Shaping a nanobody against a ricin B lectin domain

The target is a ricin B lectin domain-containing protein from Actinosynnema sp. ALI-1.44: MADDREVVENGVRGLCLDNSNEKVGDTKQIRVQVWGCHGNDNQRWDLDRDTGEIKQGDLCLDGFSKREGGDVVLWPCNGKEHQKWWRDGKRFRNGANHELCLDADARADVGNGTRVQLYWCRGDDHANQLWFVHDLD

The starting nanobody is: QVQLQESGGGLVQAGGSLRLSCAASGTEFGRDQYGWYRQAPGKQREWVAGIYVGGSTAYADFVKGRFTISRDNAKNTVFLQMNSLKPEDTAVYYCNRQDLKNSDDSEPWGKGTQVTVSS

Numbering is sequential along each chain. The site spans the target's strands and loops at L47–I54, W85–R93 and H98, with E6 and V133–D135 alongside. The binder's CDR3 lays L100 against the target's L47 and F92, while CDR1, CDR2 and framework Y37 meet the target's W86. All structures and effects here are computed predictions, untested by experiment.

Each mutant is built on the running best, initially the starting sequence, and replaces it only if it improves on it.

Y34N/Y52I/D99F/K101M probably leaves affinity unchanged. CDR3 gives up salt bridges to the target's R49 and E6, but M101 reaches the target's V133–D135. The pose shifts and the binder's D32 pairs with R49, so gains may offset losses.

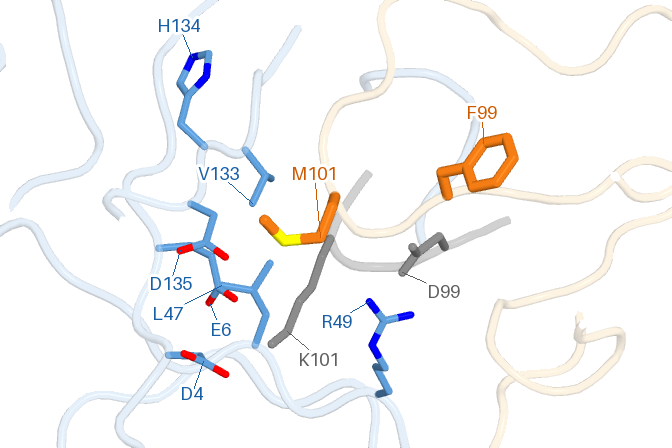
K101M and D99F near target E6, R49 and V133–D135, with old side chains gray, new ones orange and target residues blue. Dashes in these pictures mark polar contacts in a single prediction; the text counts only contacts that most of the models share.

Y52W/A58P/L100F/S103V produces no change in predicted binding. F100 keeps leucine's contacts, adds the target's I54 and W85, and forms a backbone hydrogen bond to its R87. V103 forfeits serine's bond to R87, possibly cancelling the benefit.

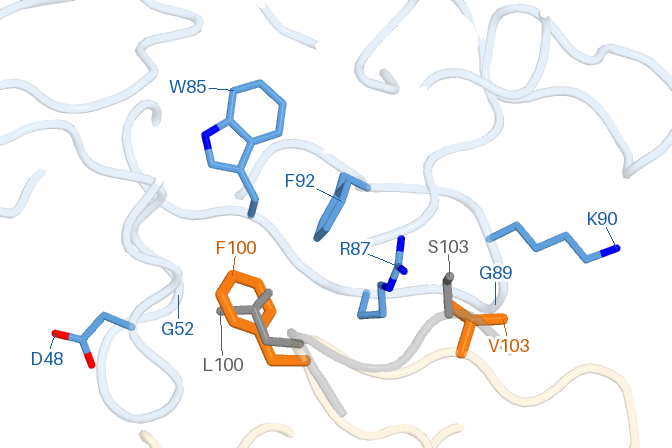
L100F and S103V with target W85, R87, K90 and F92.

For Y52N/L100W, predicted affinity is higher, and it becomes the running best. W100 spreads across the target's L47, R49, G52, I54, W85, R87 and F92, a largely nonpolar patch suited to a broad ring. In CDR2, the smaller N52 hydrogen-bonds to the backbone of target D50. Either mutation could be responsible.

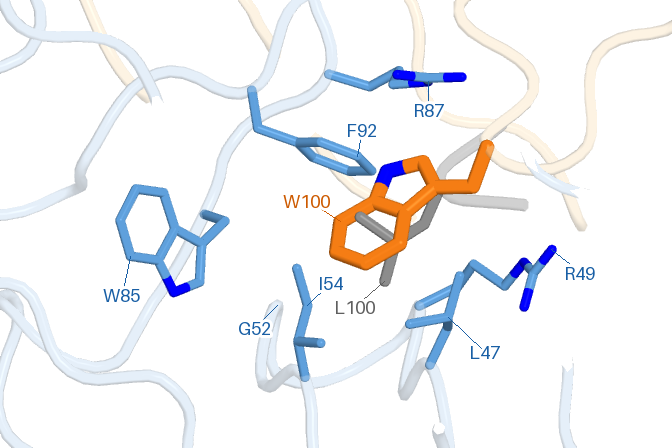
L100W with target L47, I54, W85, R87 and F92.

A58G/N102A looks like a worse binder in the model. A102 gains a backbone bond to the target's K90, but glycine removes the CDR2 methyl group that rested against the target's W86 and H98. That lost packing is a plausible cause.

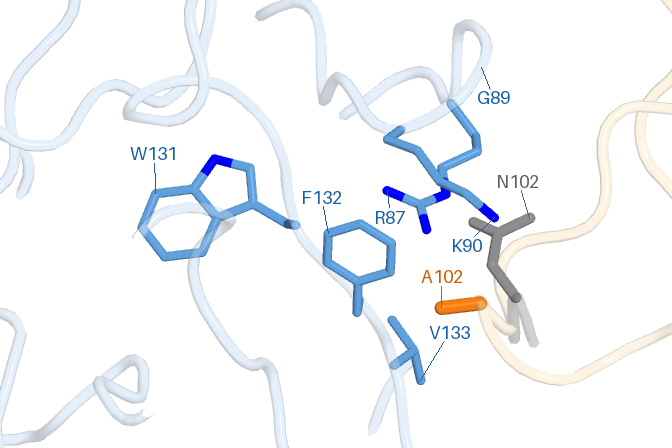
N102A near target K90 and V133.

The binder bearing A58M/S103Q is predicted to stick far less well. M58 keeps alanine's partners and adds the target's G95, while Q103 finds no lasting partner. Methionine may be too bulky here despite its extra reach.

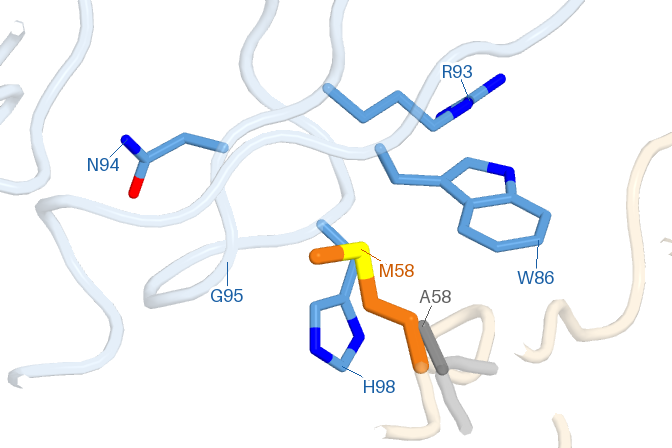
A58M with target W86, G95 and H98.

The expectation is that S56P/W100Y greatly weakens binding. Y100 loses the target's G52, I54, W85 and F92, perhaps because its hydroxyl suits this greasy patch poorly. P56 still meets the target's W86 but may also strain CDR2.

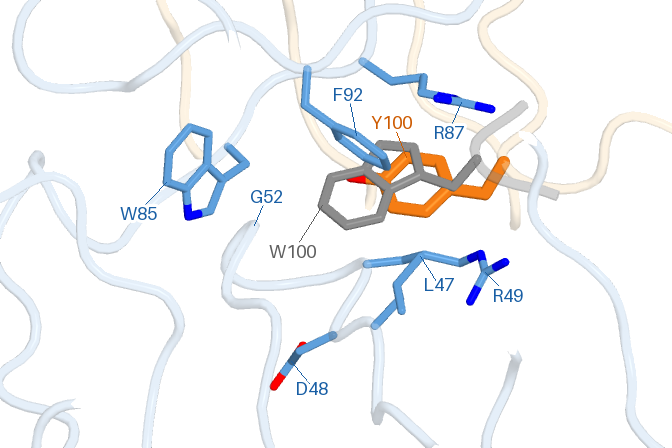
W100Y with target L47, R49, W85 and F92.

G54S/N102A brings a predicted affinity gain and is carried forward. S54 only grazes the target's D50, and A102 its K90 and V133, as their predecessors did. The binder's R31 gains a backbone bond to target R49, but the contacts explain little. N102A's appearance here casts further suspicion on A58G in the earlier pair.

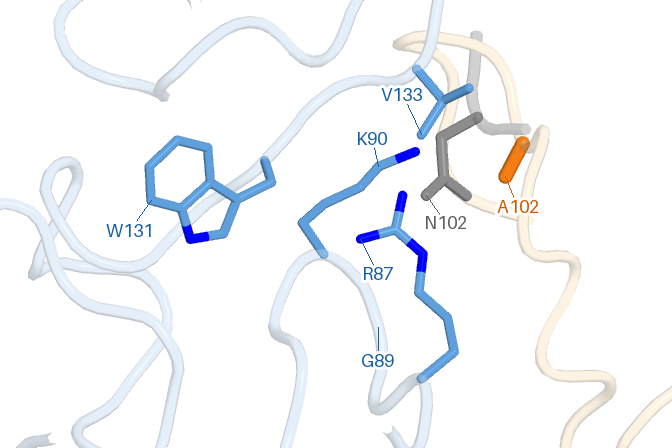
N102A near target G89, K90 and V133.

S56Y/Y59I produces weaker predicted binding. The larger Y56 finds no partner beyond the target's W86, and I59 loses the backbone hydrogen bond that tyrosine made to the target's H98. This edge of CDR2 may be less well anchored.

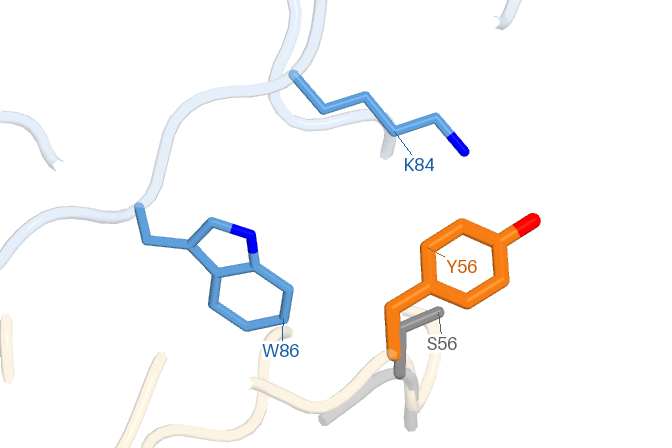
S56Y with target K84 and W86.

For G50Y/D99I, predicted affinity is far lower. Y50 reaches the target's W86 and hydrogen-bonds to its D88, but framework W47 loses D88, suggesting crowding. I99 also surrenders the salt bridge to target R49, although D99F lost it earlier without a net penalty.

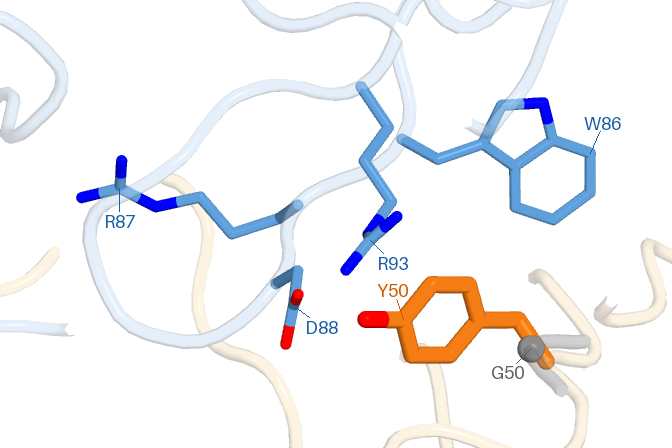
G50Y with target W86 and D88.

A58M/D104T looks like a much worse binder in the model. M58 now extends to the target's R93. T104 exchanges a salt bridge with the target's R13 and contact with F132 for a backbone bond to K90. A second large loss with methionine suggests limited room at binder position 58.

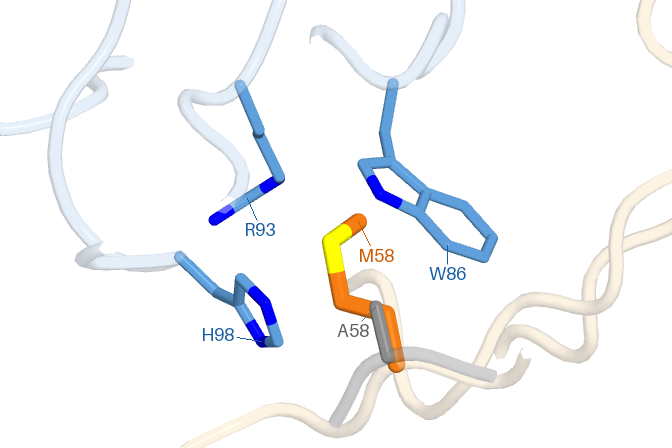
A58M with target W86, R93 and H98.

The binder bearing N52I/T57K/S103P/D104Y is expected to hold the target less well. I52 adds contact with the target's T51, and K57 remains peripheral. In CDR3, P103 loses a backbone bond to target K90 and Y104 loses the R13 salt bridge, while W100 slips off target W85. No single cause stands out.

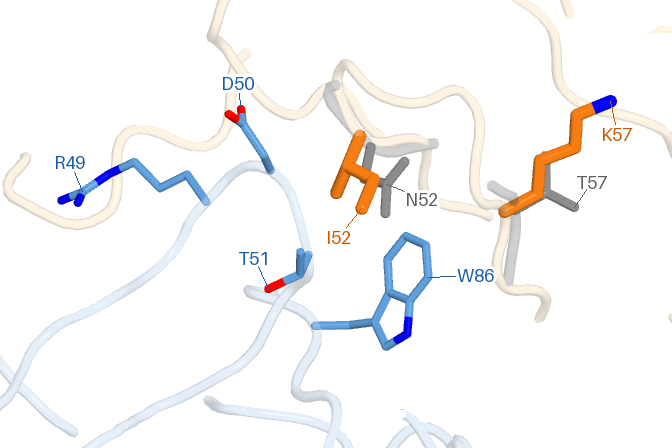
N52I and T57K with target D50, T51 and W86.

The prediction is that D32N/I51P greatly weakens binding. N32, like the aspartate, hardly meets the target's R49. P51 gains a backbone bond to the target's W86, but the binder's N52 and S56 leave that ring, and Q33 loses its bond to target R87. Proline may distort the base of CDR2.

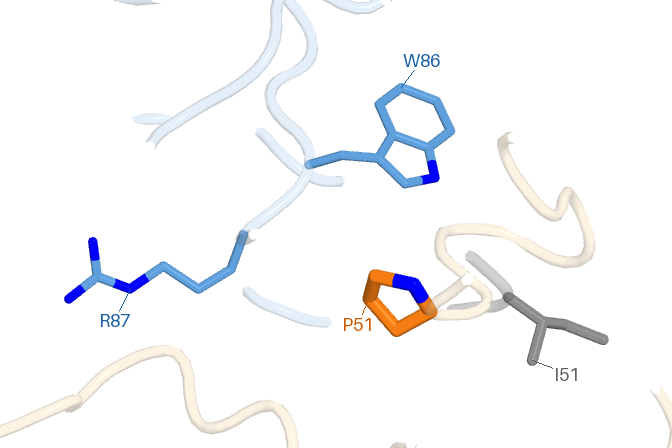
I51P with target W86 and R87.

Q98H/D104S carries a predicted affinity loss. The binder's new histidine reproduces glutamine's contacts with the target's R87, D88 and G89. S104 loses both R13 and F132 on the target, making it the likelier cause.

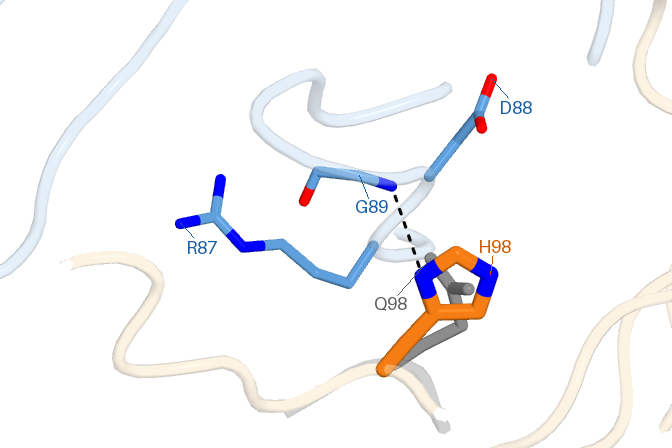
Q98H with target R87, D88 and G89.

G30S/R31S/V53P/Q98A produces tighter predicted binding and becomes the running best. In CDR1, S30 stays clear of the target and S31 drops a backbone bond to target R49. A98 retains only target R87. However, P53 settles against the target's D50, and the binder's N52 and Q33 gain hydrogen bonds to the backbone of D50 and R49, respectively. Proline may steady CDR2, though its effect is not isolated. The binder's D104 loses its R13 salt bridge, so that pairing appears dispensable.

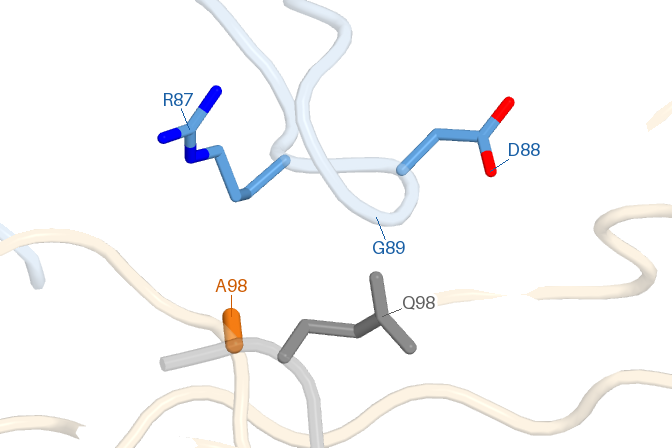
Q98A with target R87, D88 and G89.

For S31R/I51V, predicted affinity is similar. R31 restores its backbone bond to the target's R49, while the binder's D32 loses a salt bridge to that residue, perhaps an even trade. V51, like isoleucine, only brushes the target's W86.

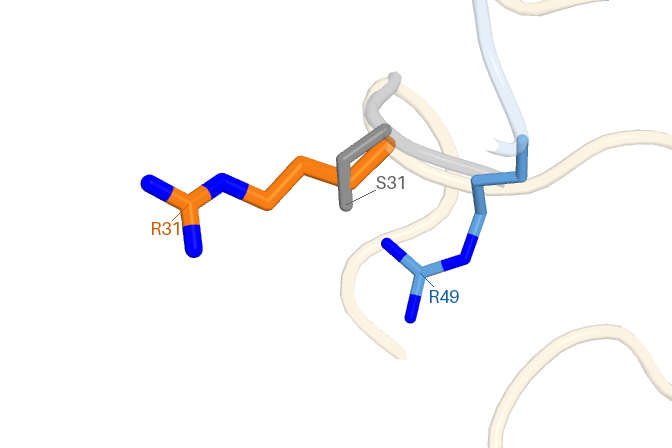
S31R with target R49.

D32L/S56M looks like a far worse binder in the model. Leucine cannot keep the salt bridge to the target's R49, and the binder's Q33 loses its bond there too. M56 adds contact with the target's T51, K84 and W86, apparently too little to compensate, or itself disruptive.

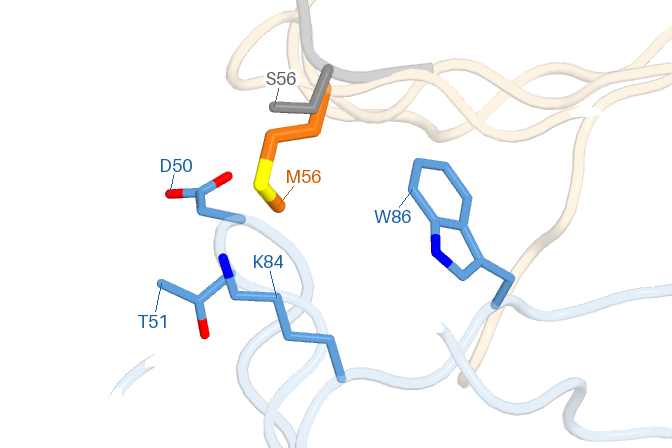
S56M with target T51, K84 and W86.

The binder bearing S31R/A58G is predicted to stick less well. R31 bonds to the target's R49 as Q33 lets go, and G58 again withdraws from the target's W86 and H98. Since S31R was tolerated alongside I51V, the missing methyl is the stronger suspect.

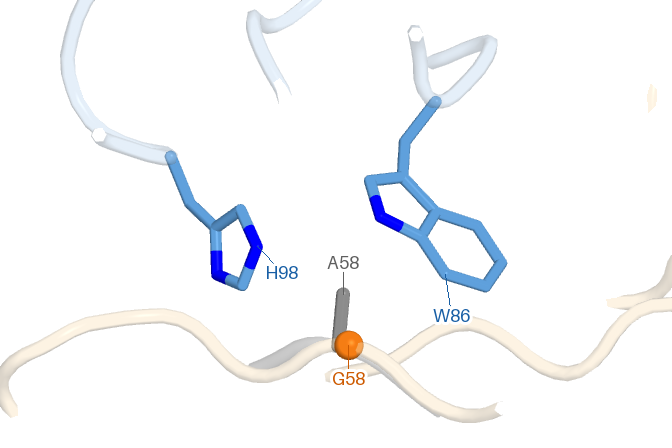
A58G with target W86 and H98.

S54H/T57W/A58L/D104V is expected to weaken binding greatly. H54 loses the hydrogen bonds that serine now makes to the target's D50, and V104 loses aspartate's current salt bridge, to target R49. W57 scarcely engages, while L58 extends to target G95 as methionine did. Lost polar contacts and crowding may both contribute.

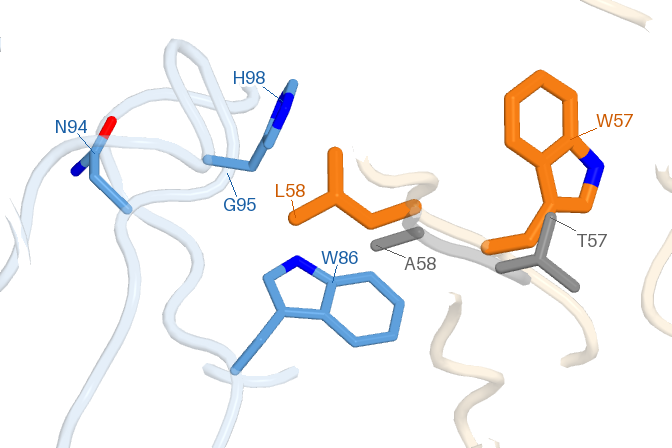
A58L and T57W with target W86, G95 and H98.

The best design overall carries G30S/R31S/Y52N/V53P/G54S/Q98A/L100W/N102A. It has a confidently modelled interface and is predicted to bind far better than the start: QVQLQESGGGLVQAGGSLRLSCAASGTEFSSDQYGWYRQAPGKQREWVAGINPSGSTAYADFVKGRFTISRDNAKNTVFLQMNSLKPEDTAVYYCNRADWKASDDSEPWGKGTQVTVSS

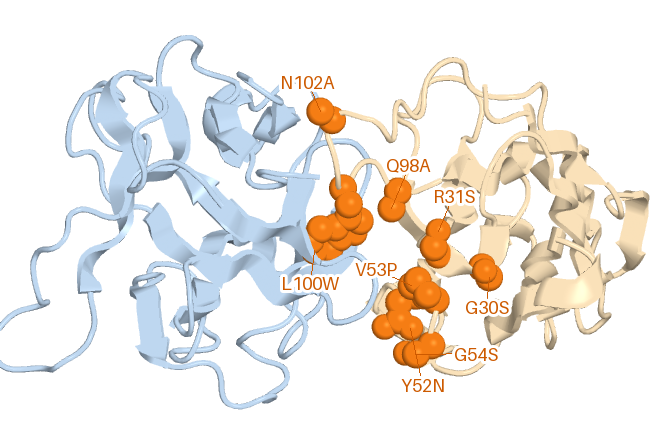
The final complex, with the target pale blue, the binder pale orange and side chains that differ from the start as orange spheres.

Because the mutations came in groups, preferences at single positions remain inferences. The predictions favor a broad aromatic at binder position 100, with tryptophan covering the target's L47, I54, W85 and F92. They favor a compact CDR2, with N52 and S54 hydrogen-bonding to target D50 and P53 resting against it. Binder position 58 seems to need a small nonpolar side chain against the target's W86 and H98: alanine serves, and proline was tolerated earlier.

Around this core, the favored design has acidic D32 and D104 pairing with target R49, and D99 with target K90. Its Q33 and Y59 supply hydrogen bonds, framework Y37 and W47 cover target D88, and alanine suffices at 98 and 102. The predictions argue against glycine, methionine or leucine at 58, tyrosine at 50 or 100, proline at 51, proline or bulky residues at 56, and removing the charge at 32 or 104.